The nanobody covers a patch of PTS glucose transporter subunit IIA from Enterococcus where a methionine-rich loop and a phenylalanine flank an exposed strand, with charged residues around the rim. All structures here are computed, and each outcome reflects how modelled interfaces compare, with nothing measured.

Target: MFGFNRKRETIYMPVDGNVIELKEVSDPVFAQKMMGDGFAIIPTNDPVYSPVNGNVVSIFPTKHAIILKTTNGVDVLIHIGIDTVTLEGEGFDSRIKEGQNVTIGDCLTLVDREYLKMKGKNDTIIIVFPEHDGDIQVEKTGKYPQGEIIGSIK

Starting nanobody: QVQLVESGGGLVQAGGSLRLSCAASGSISRVYIMGWYRQAPGKQRELVAAINNKGITAYADSVKGRFTISRDNAKNTVYLQMNSLKPGDTAVYYCNLPQILRGRWYEYWGQGTQVTVSS

Co-folded model of the target and the binder:
Amino acid sequence: MFGFNRKRETIYMPVDGNVIELKEVSDPVFAQKMMGDGFAIIPTNDPVYSPVNGNVVSIFPTKHAIILKTTNGVDVLIHIGIDTVTLEGEGFDSRIKEGQNVTIGDCLTLVDREYLKMKGKNDTIIIVFPEHDGDIQVEKTGKYPQGEIIGSIK
Amino acid sequence: QVQLVESGGGLVQAGGSLRLSCAASGSISRVYIMGWYRQAPGKQRELVAAINNKGITAYADSVKGRFTISRDNAKNTVYLQMNSLKPGDTAVYYCNLPQILRGRWYEYWGQGTQVTVSS
């Protein structure tokens, strides 16, 4: 008896913004799904919240990217901006620590989008699932507020 | 720890070809990207081509149709076949391996190999 594991995990909107498909991201590494399937968001505000329930596995030294692990063990890469590694941490105010449990309403980082714009950096938030062999279902593209259900991990 | 060993650079006339190799050794995750960046004098390092653990490739627009990246999984080695070389391709070419190992991001770089294209 048993089961399955077809239990889905819900993906929530991490920021106010506009959901786009990965193929629309300008960086070919992400657009060609080299780091896995997923989606991206053109944000309209600065705080970025957890899109899943789970825990923080790592925060990149330059703070532009975060790896979470969902409750079911799925790794999630959250990459903020394009070429933002070169900012060397400026513009990112991390609100989390490695090992910390997170839920949907927990702020991960404050992104100074005006600073990124001043430095000529794209602020698109990219969310991909590098090791996941199942499906990532995104309901549809379009505008959604933070906290909205936008998809699921199969 | 990962080590990357590049080879295959050199001097070549415009219109010619070179093949670069990058062999990786050490702790390599099943989630990785291997590829080539280049840096010309006075310019920033830029992506040339990359290939991931599943064989998905990406190329800079300036090299599409002329360069081909491929891999040999048995040797953990990637190759960059560079055809129809132009003087503008002159640069130091660096092998690169970003990976996620046990949930953490690691990024490794080779020492670089010079490619010089004479007109």

Both chains are numbered sequentially, without an antibody scheme. Edits are always in the binder, and each mutant is built on and compared with the incumbent, the best design so far.

A58K, in CDR2, is predicted to be strongly deleterious. The alanine rests against target P28, whereas the lysine mutant has no reliable pose. A long, charged side chain probably fits poorly in this close, nonpolar contact.

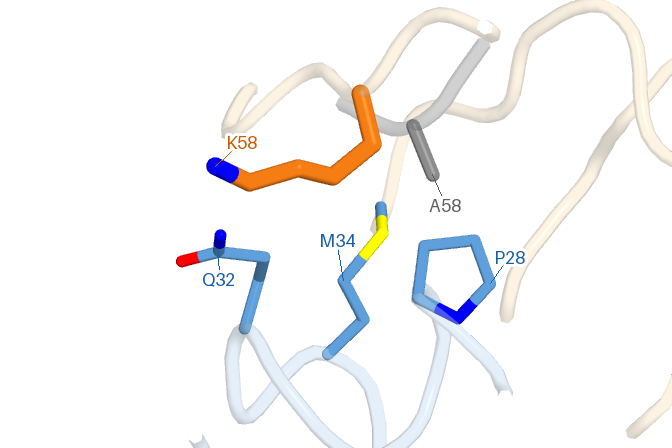
A58K near target P28, Q32 and M34, with the old side chain gray, the new one orange and target residues blue. Here and below, any dashes link polar atoms that lie close in one sampled model; the description keeps to bonds found in a majority of the models.

T57->W in CDR2 with I100->F and R104->P in CDR3 is disfavored by the calculation. F100 keeps target M35 and I67 but loses P130, and proline cannot replace the salt bridge from R104 to target E98. The backbone hydrogen bond from binder G103 to target S58 also goes, while position 57 stays peripheral.

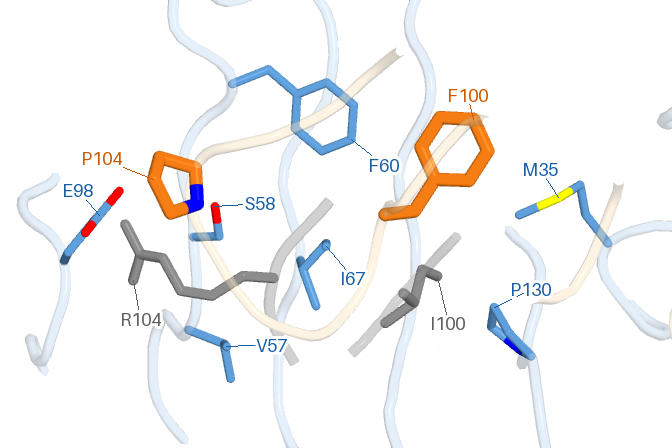
I100->F and R104->P with target M35, F60, I67, E98 and P130.

I51->L and N52->K in CDR2, with R102->Y in CDR3, are expected to reduce affinity. Local contacts explain little: K52 preserves the hydrogen bond to the target M34 backbone, and the other positions remain marginal. Elsewhere, framework contacts form, but binder R30 loses its salt bridge to target E131 and G103 its bond to target S58.

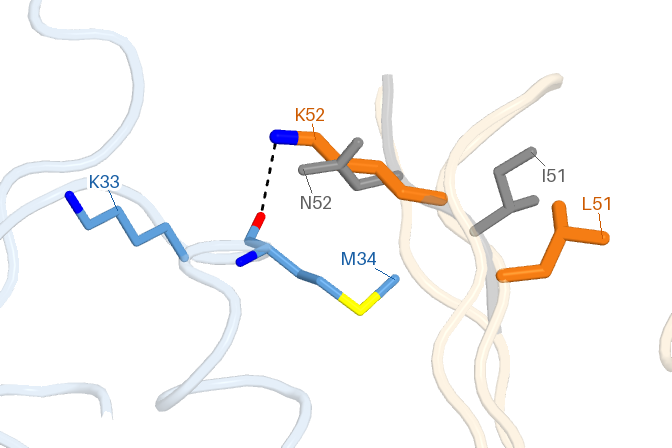
N52->K and I51->L beside target K33 and M34.

I100->V, G103->S and W105->Y, all in CDR3, are predicted to stabilize the complex. V100 retains target I67 and P130, and S103 trades the backbone bond to target S58 for hydrogen bonds to K69 and D75. Y105 leaves target M35 to lie against F60, A65, I67 and L77. Framework Y37 now bonds to target D27, and Q44 to K119 and K121, although contacts with E131 and the bond to M34 lapse. A slimmer loop may seat the whole binder better, but no edit can be credited alone. This becomes the incumbent.

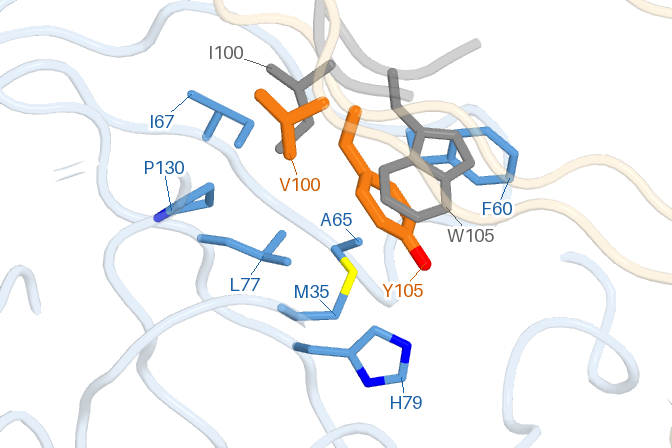
W105->Y and I100->V among target F60, A65, I67, L77 and P130.

I33->V in CDR1, I56->Y in CDR2 and S103->W are strongly disfavored by the calculation. No dependable pose emerges. Tryptophan cannot reproduce serine's hydroxyl bonds to target K69 and D75, making it a plausible cause, though the other edits both lie near target M34.

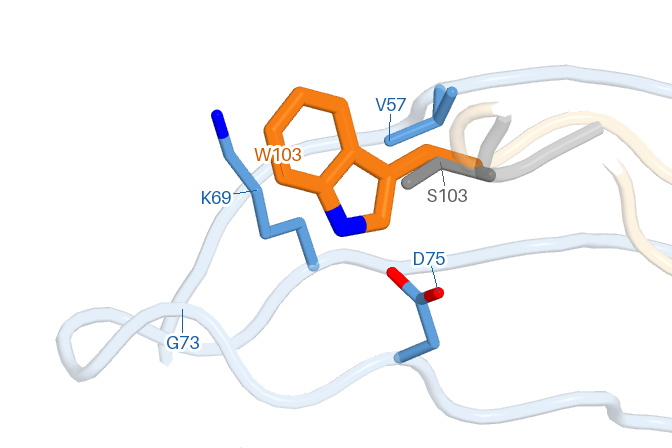
S103->W near target V57, K69 and D75.

I51->F with Y105->H is predicted to destabilize the complex greatly. The model cannot place this mutant with confidence. I51 only grazes the target, so the likelier cause is a smaller, more polar ring on the hydrophobic patch around target F60 and I67.

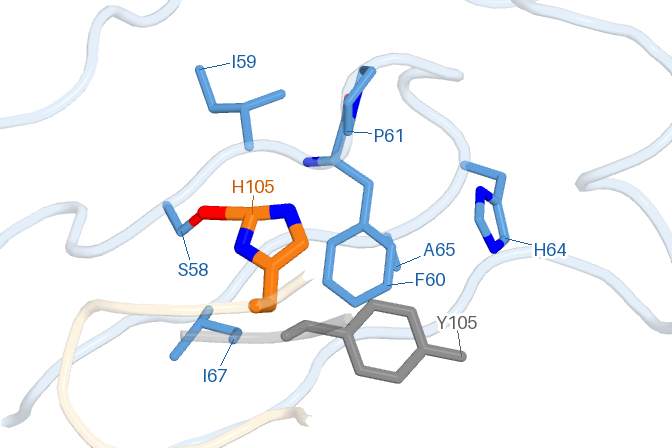
Y105->H near target F60, A65 and I67.

I51->L with E107->K is expected to reduce affinity sharply. In the incumbent, E107 of CDR3 lies against target F60 and V85 and hydrogen-bonds to H64. Reversing its charge probably spoils that pairing, but the mutant's pose is too uncertain to tell.

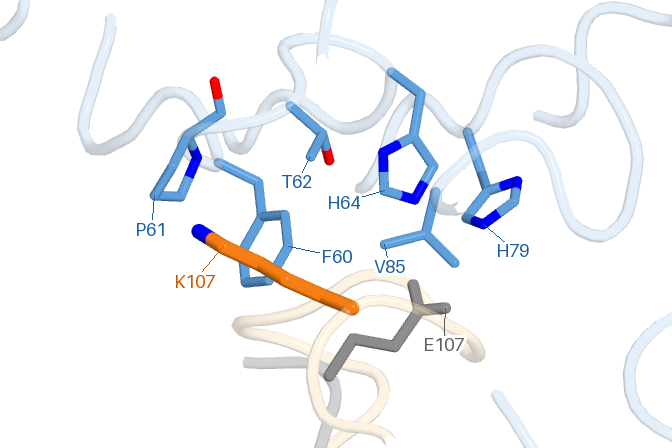
E107->K, laid onto the earlier design's pose, near target F60, H64 and V85.

T57->D, S103->M and R104->H are predicted to be highly deleterious. Again the binder has no settled placement. The edits remove both the hydroxyl that engages target K69 and D75 and the arginine that reaches E98, which may leave the CDR3 tip unanchored.

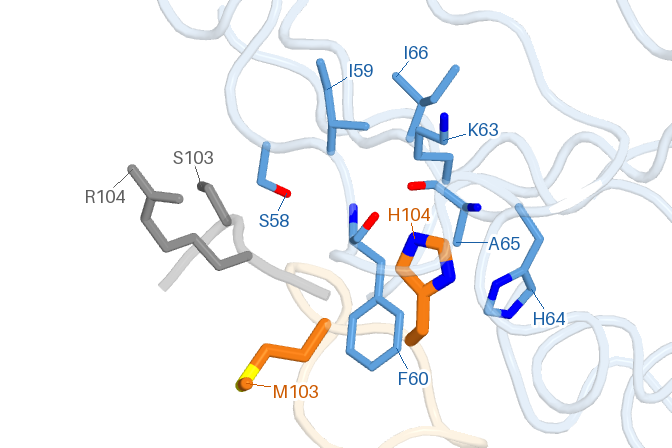
S103->M and R104->H, laid onto the earlier design's pose, near target S58, F60 and H64.

The calculation weighs S103->G with E107->D and strongly disfavors the pair. Glycine recovers the backbone bond to target S58 but gives up K69 and D75. Aspartate keeps the charge yet makes no lasting contact, suggesting that glutamate's length matters. The hydrogen bonds from framework Y37 and Q44 disappear too.

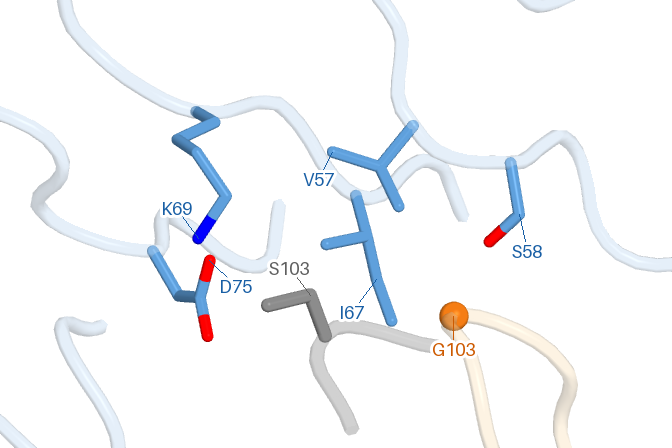
S103->G with target S58, K69 and D75.

V100->L, S103->G and E107->S are predicted to destabilize the complex severely. L100 holds target P130 but loses I67, G103 merely skims the surface, and S107 disengages. The same framework bonds vanish, and renewed contacts with target E131 and M34 apparently do not compensate.

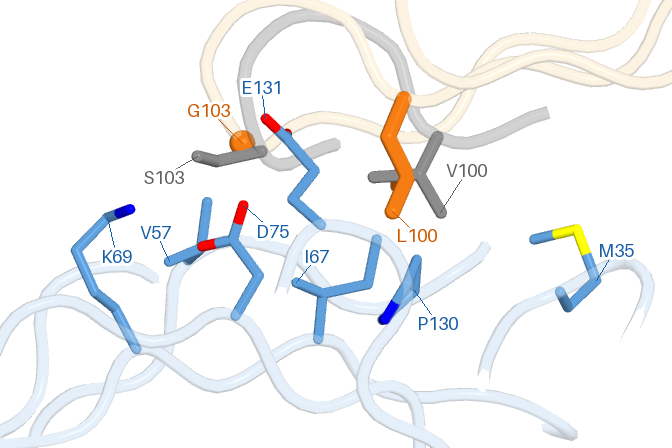
V100->L and S103->G near target I67, K69, D75 and P130.

R30->S, in CDR1, is predicted to be beneficial. The arginine has no stable partner in the incumbent. Serine only brushes target E131, but neighboring binder V31 regains its contact with that residue, perhaps because a bulky, flexible side chain is out of the way. The edit is carried forward.

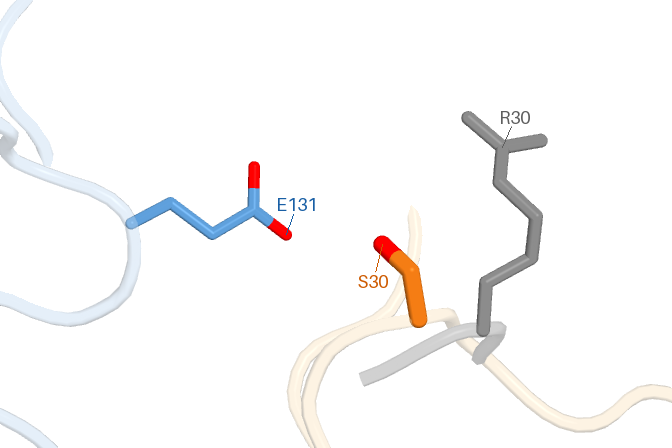
R30->S beside target E131.

I33->V, V100->T and Y106->L are expected to reduce affinity greatly. The binder adopts a different pose. V33 still meets target M34 and M35, but T100 loses P130 and scarcely reaches I67, while position 106 remains peripheral. Threonine is shaped like valine, so its hydroxyl may be unwelcome at this nonpolar site.

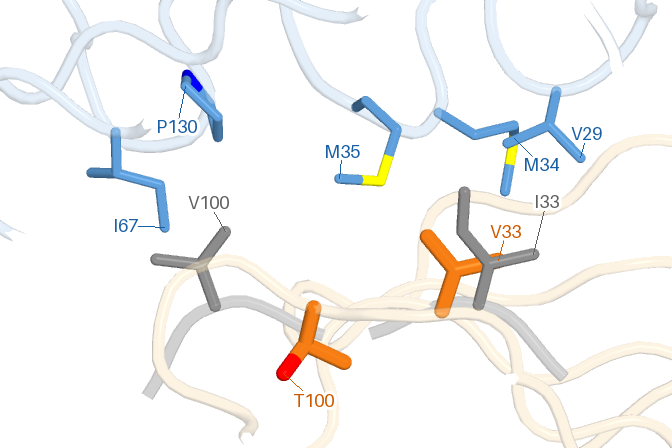
V100->T and I33->V with target M34, M35, I67 and P130.

V31->I, T57->I and S103->G are disfavored by the calculation. Positions 31 and 57 change little in their contacts, whereas G103 forfeits the bonds to target K69 and D75. Binder Y105 gains target M35 but loses the backbone bond to S58 that it makes in the incumbent. The missing serine is the likeliest explanation.

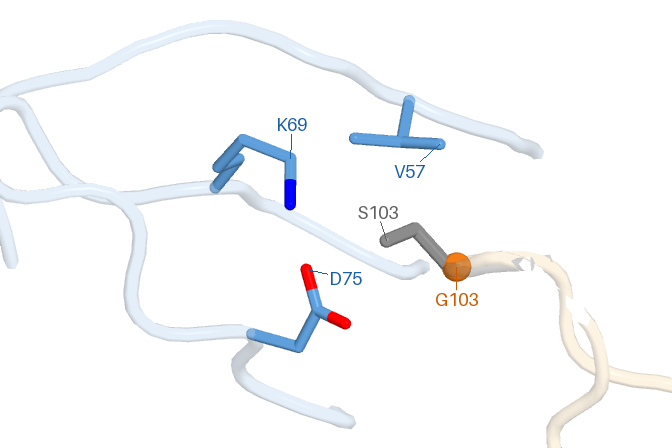
S103->G near target V57, K69 and D75.

I33->V with T57->I is expected to enhance affinity. V33 keeps target M34 and M35 and adds V29, and binder A58 now reaches M34, although binder P98 leaves M35. I57 stays at the fringe. The shorter valine may let this face settle closer, though neither edit is tested alone. Both appeared in disfavored mutants, where their companions probably did the harm, and both now join the incumbent.

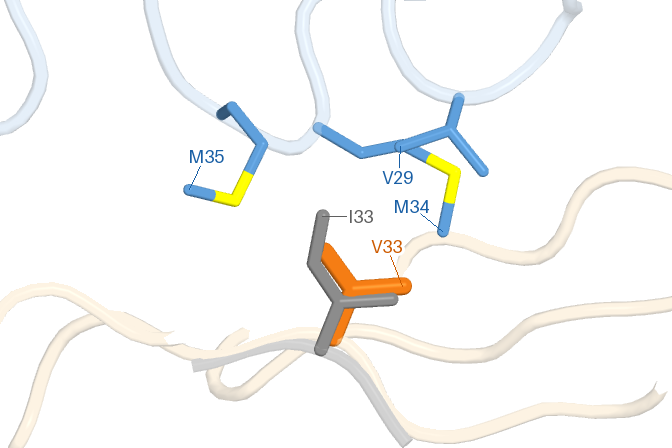
I33->V against target V29, M34 and M35.

Y105->G is predicted to be strongly deleterious. Without the ring, packing against target F60, A65, I67 and L77 largely disappears, as does the backbone bond to S58. Even distant binder Q44 loses its hold on target K119 and G120. This single edit isolates the tyrosine's importance and suggests that it positions the whole binder.

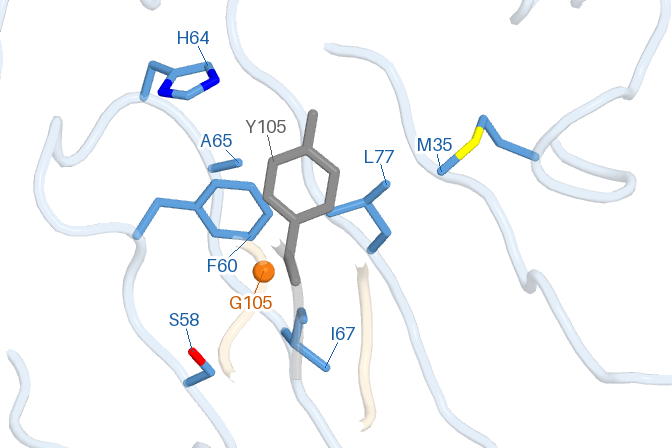
Y105->G with target S58, F60, A65, I67 and L77.

V33->L, N52->L and A58->G are predicted to destabilize the complex. L33 keeps the valine's partners, but L52 cannot make the hydrogen bond that N52 offers the target M34 backbone in the incumbent. G58 lacks the methyl that meets target P28 and M34. Framework L47 also leaves target V29, consistent with a looser fit.

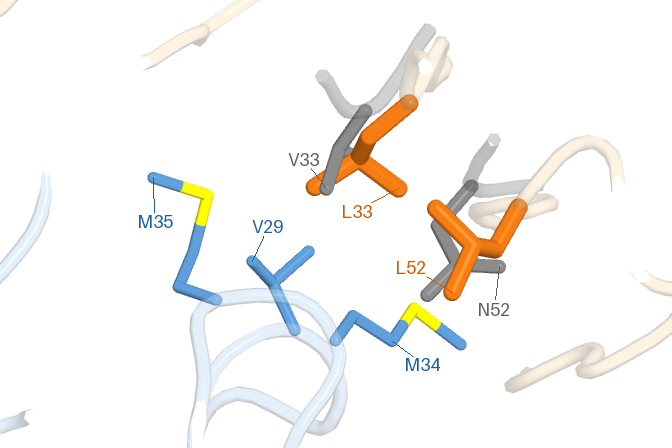
V33->L and N52->L near target V29, M34 and M35.

The best design carries R30->S, I33->V, T57->I, I100->V, G103->S and W105->Y. It has a confidently modelled interface and is strongly favored over the start by the calculation.

Final nanobody: QVQLVESGGGLVQAGGSLRLSCAASGSISSVYVMGWYRQAPGKQRELVAAINNKGIIAYADSVKGRFTISRDNAKNTVYLQMNSLKPGDTAVYYCNLPQVLRSRYYEYWGQGTQVTVSS

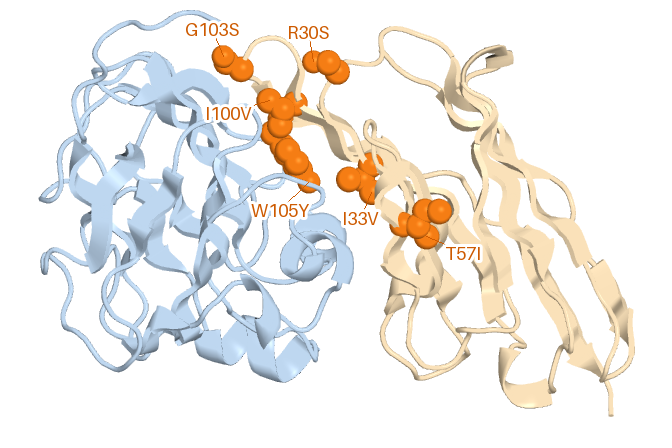
The final complex, with the target pale blue, the binder pale orange and side chains that differ from the start as orange spheres.

The predictions favor a CDR3 that combines compact hydrophobic packing with polar anchors. Tyrosine at 105 covers target F60, A65, I67 and L77, and valine at 100 spans I67 and P130. Around them, serine at 103 bonds to target K69 and D75, arginine at 104 pairs with E98, and glutamate at 107 reaches H64. The target's P28, V29, M34 and M35 suit small nonpolar side chains, valine at binder 33 and alanine at 58, with a hydrogen-bond donor at 52. Serine is preferred to arginine at 30. The framework contributes too, with Y37 meeting target D27, Q44 meeting K119 and K121, R45 meeting D83, and L47 meeting P28 and V29.

The clearest changes to avoid are lysine at 58 and loss of the ring at 105. On evidence from combined edits only, the predictions also discourage larger or polar residues at 100, replacing S103 or R104, and shortening E107 or reversing its charge.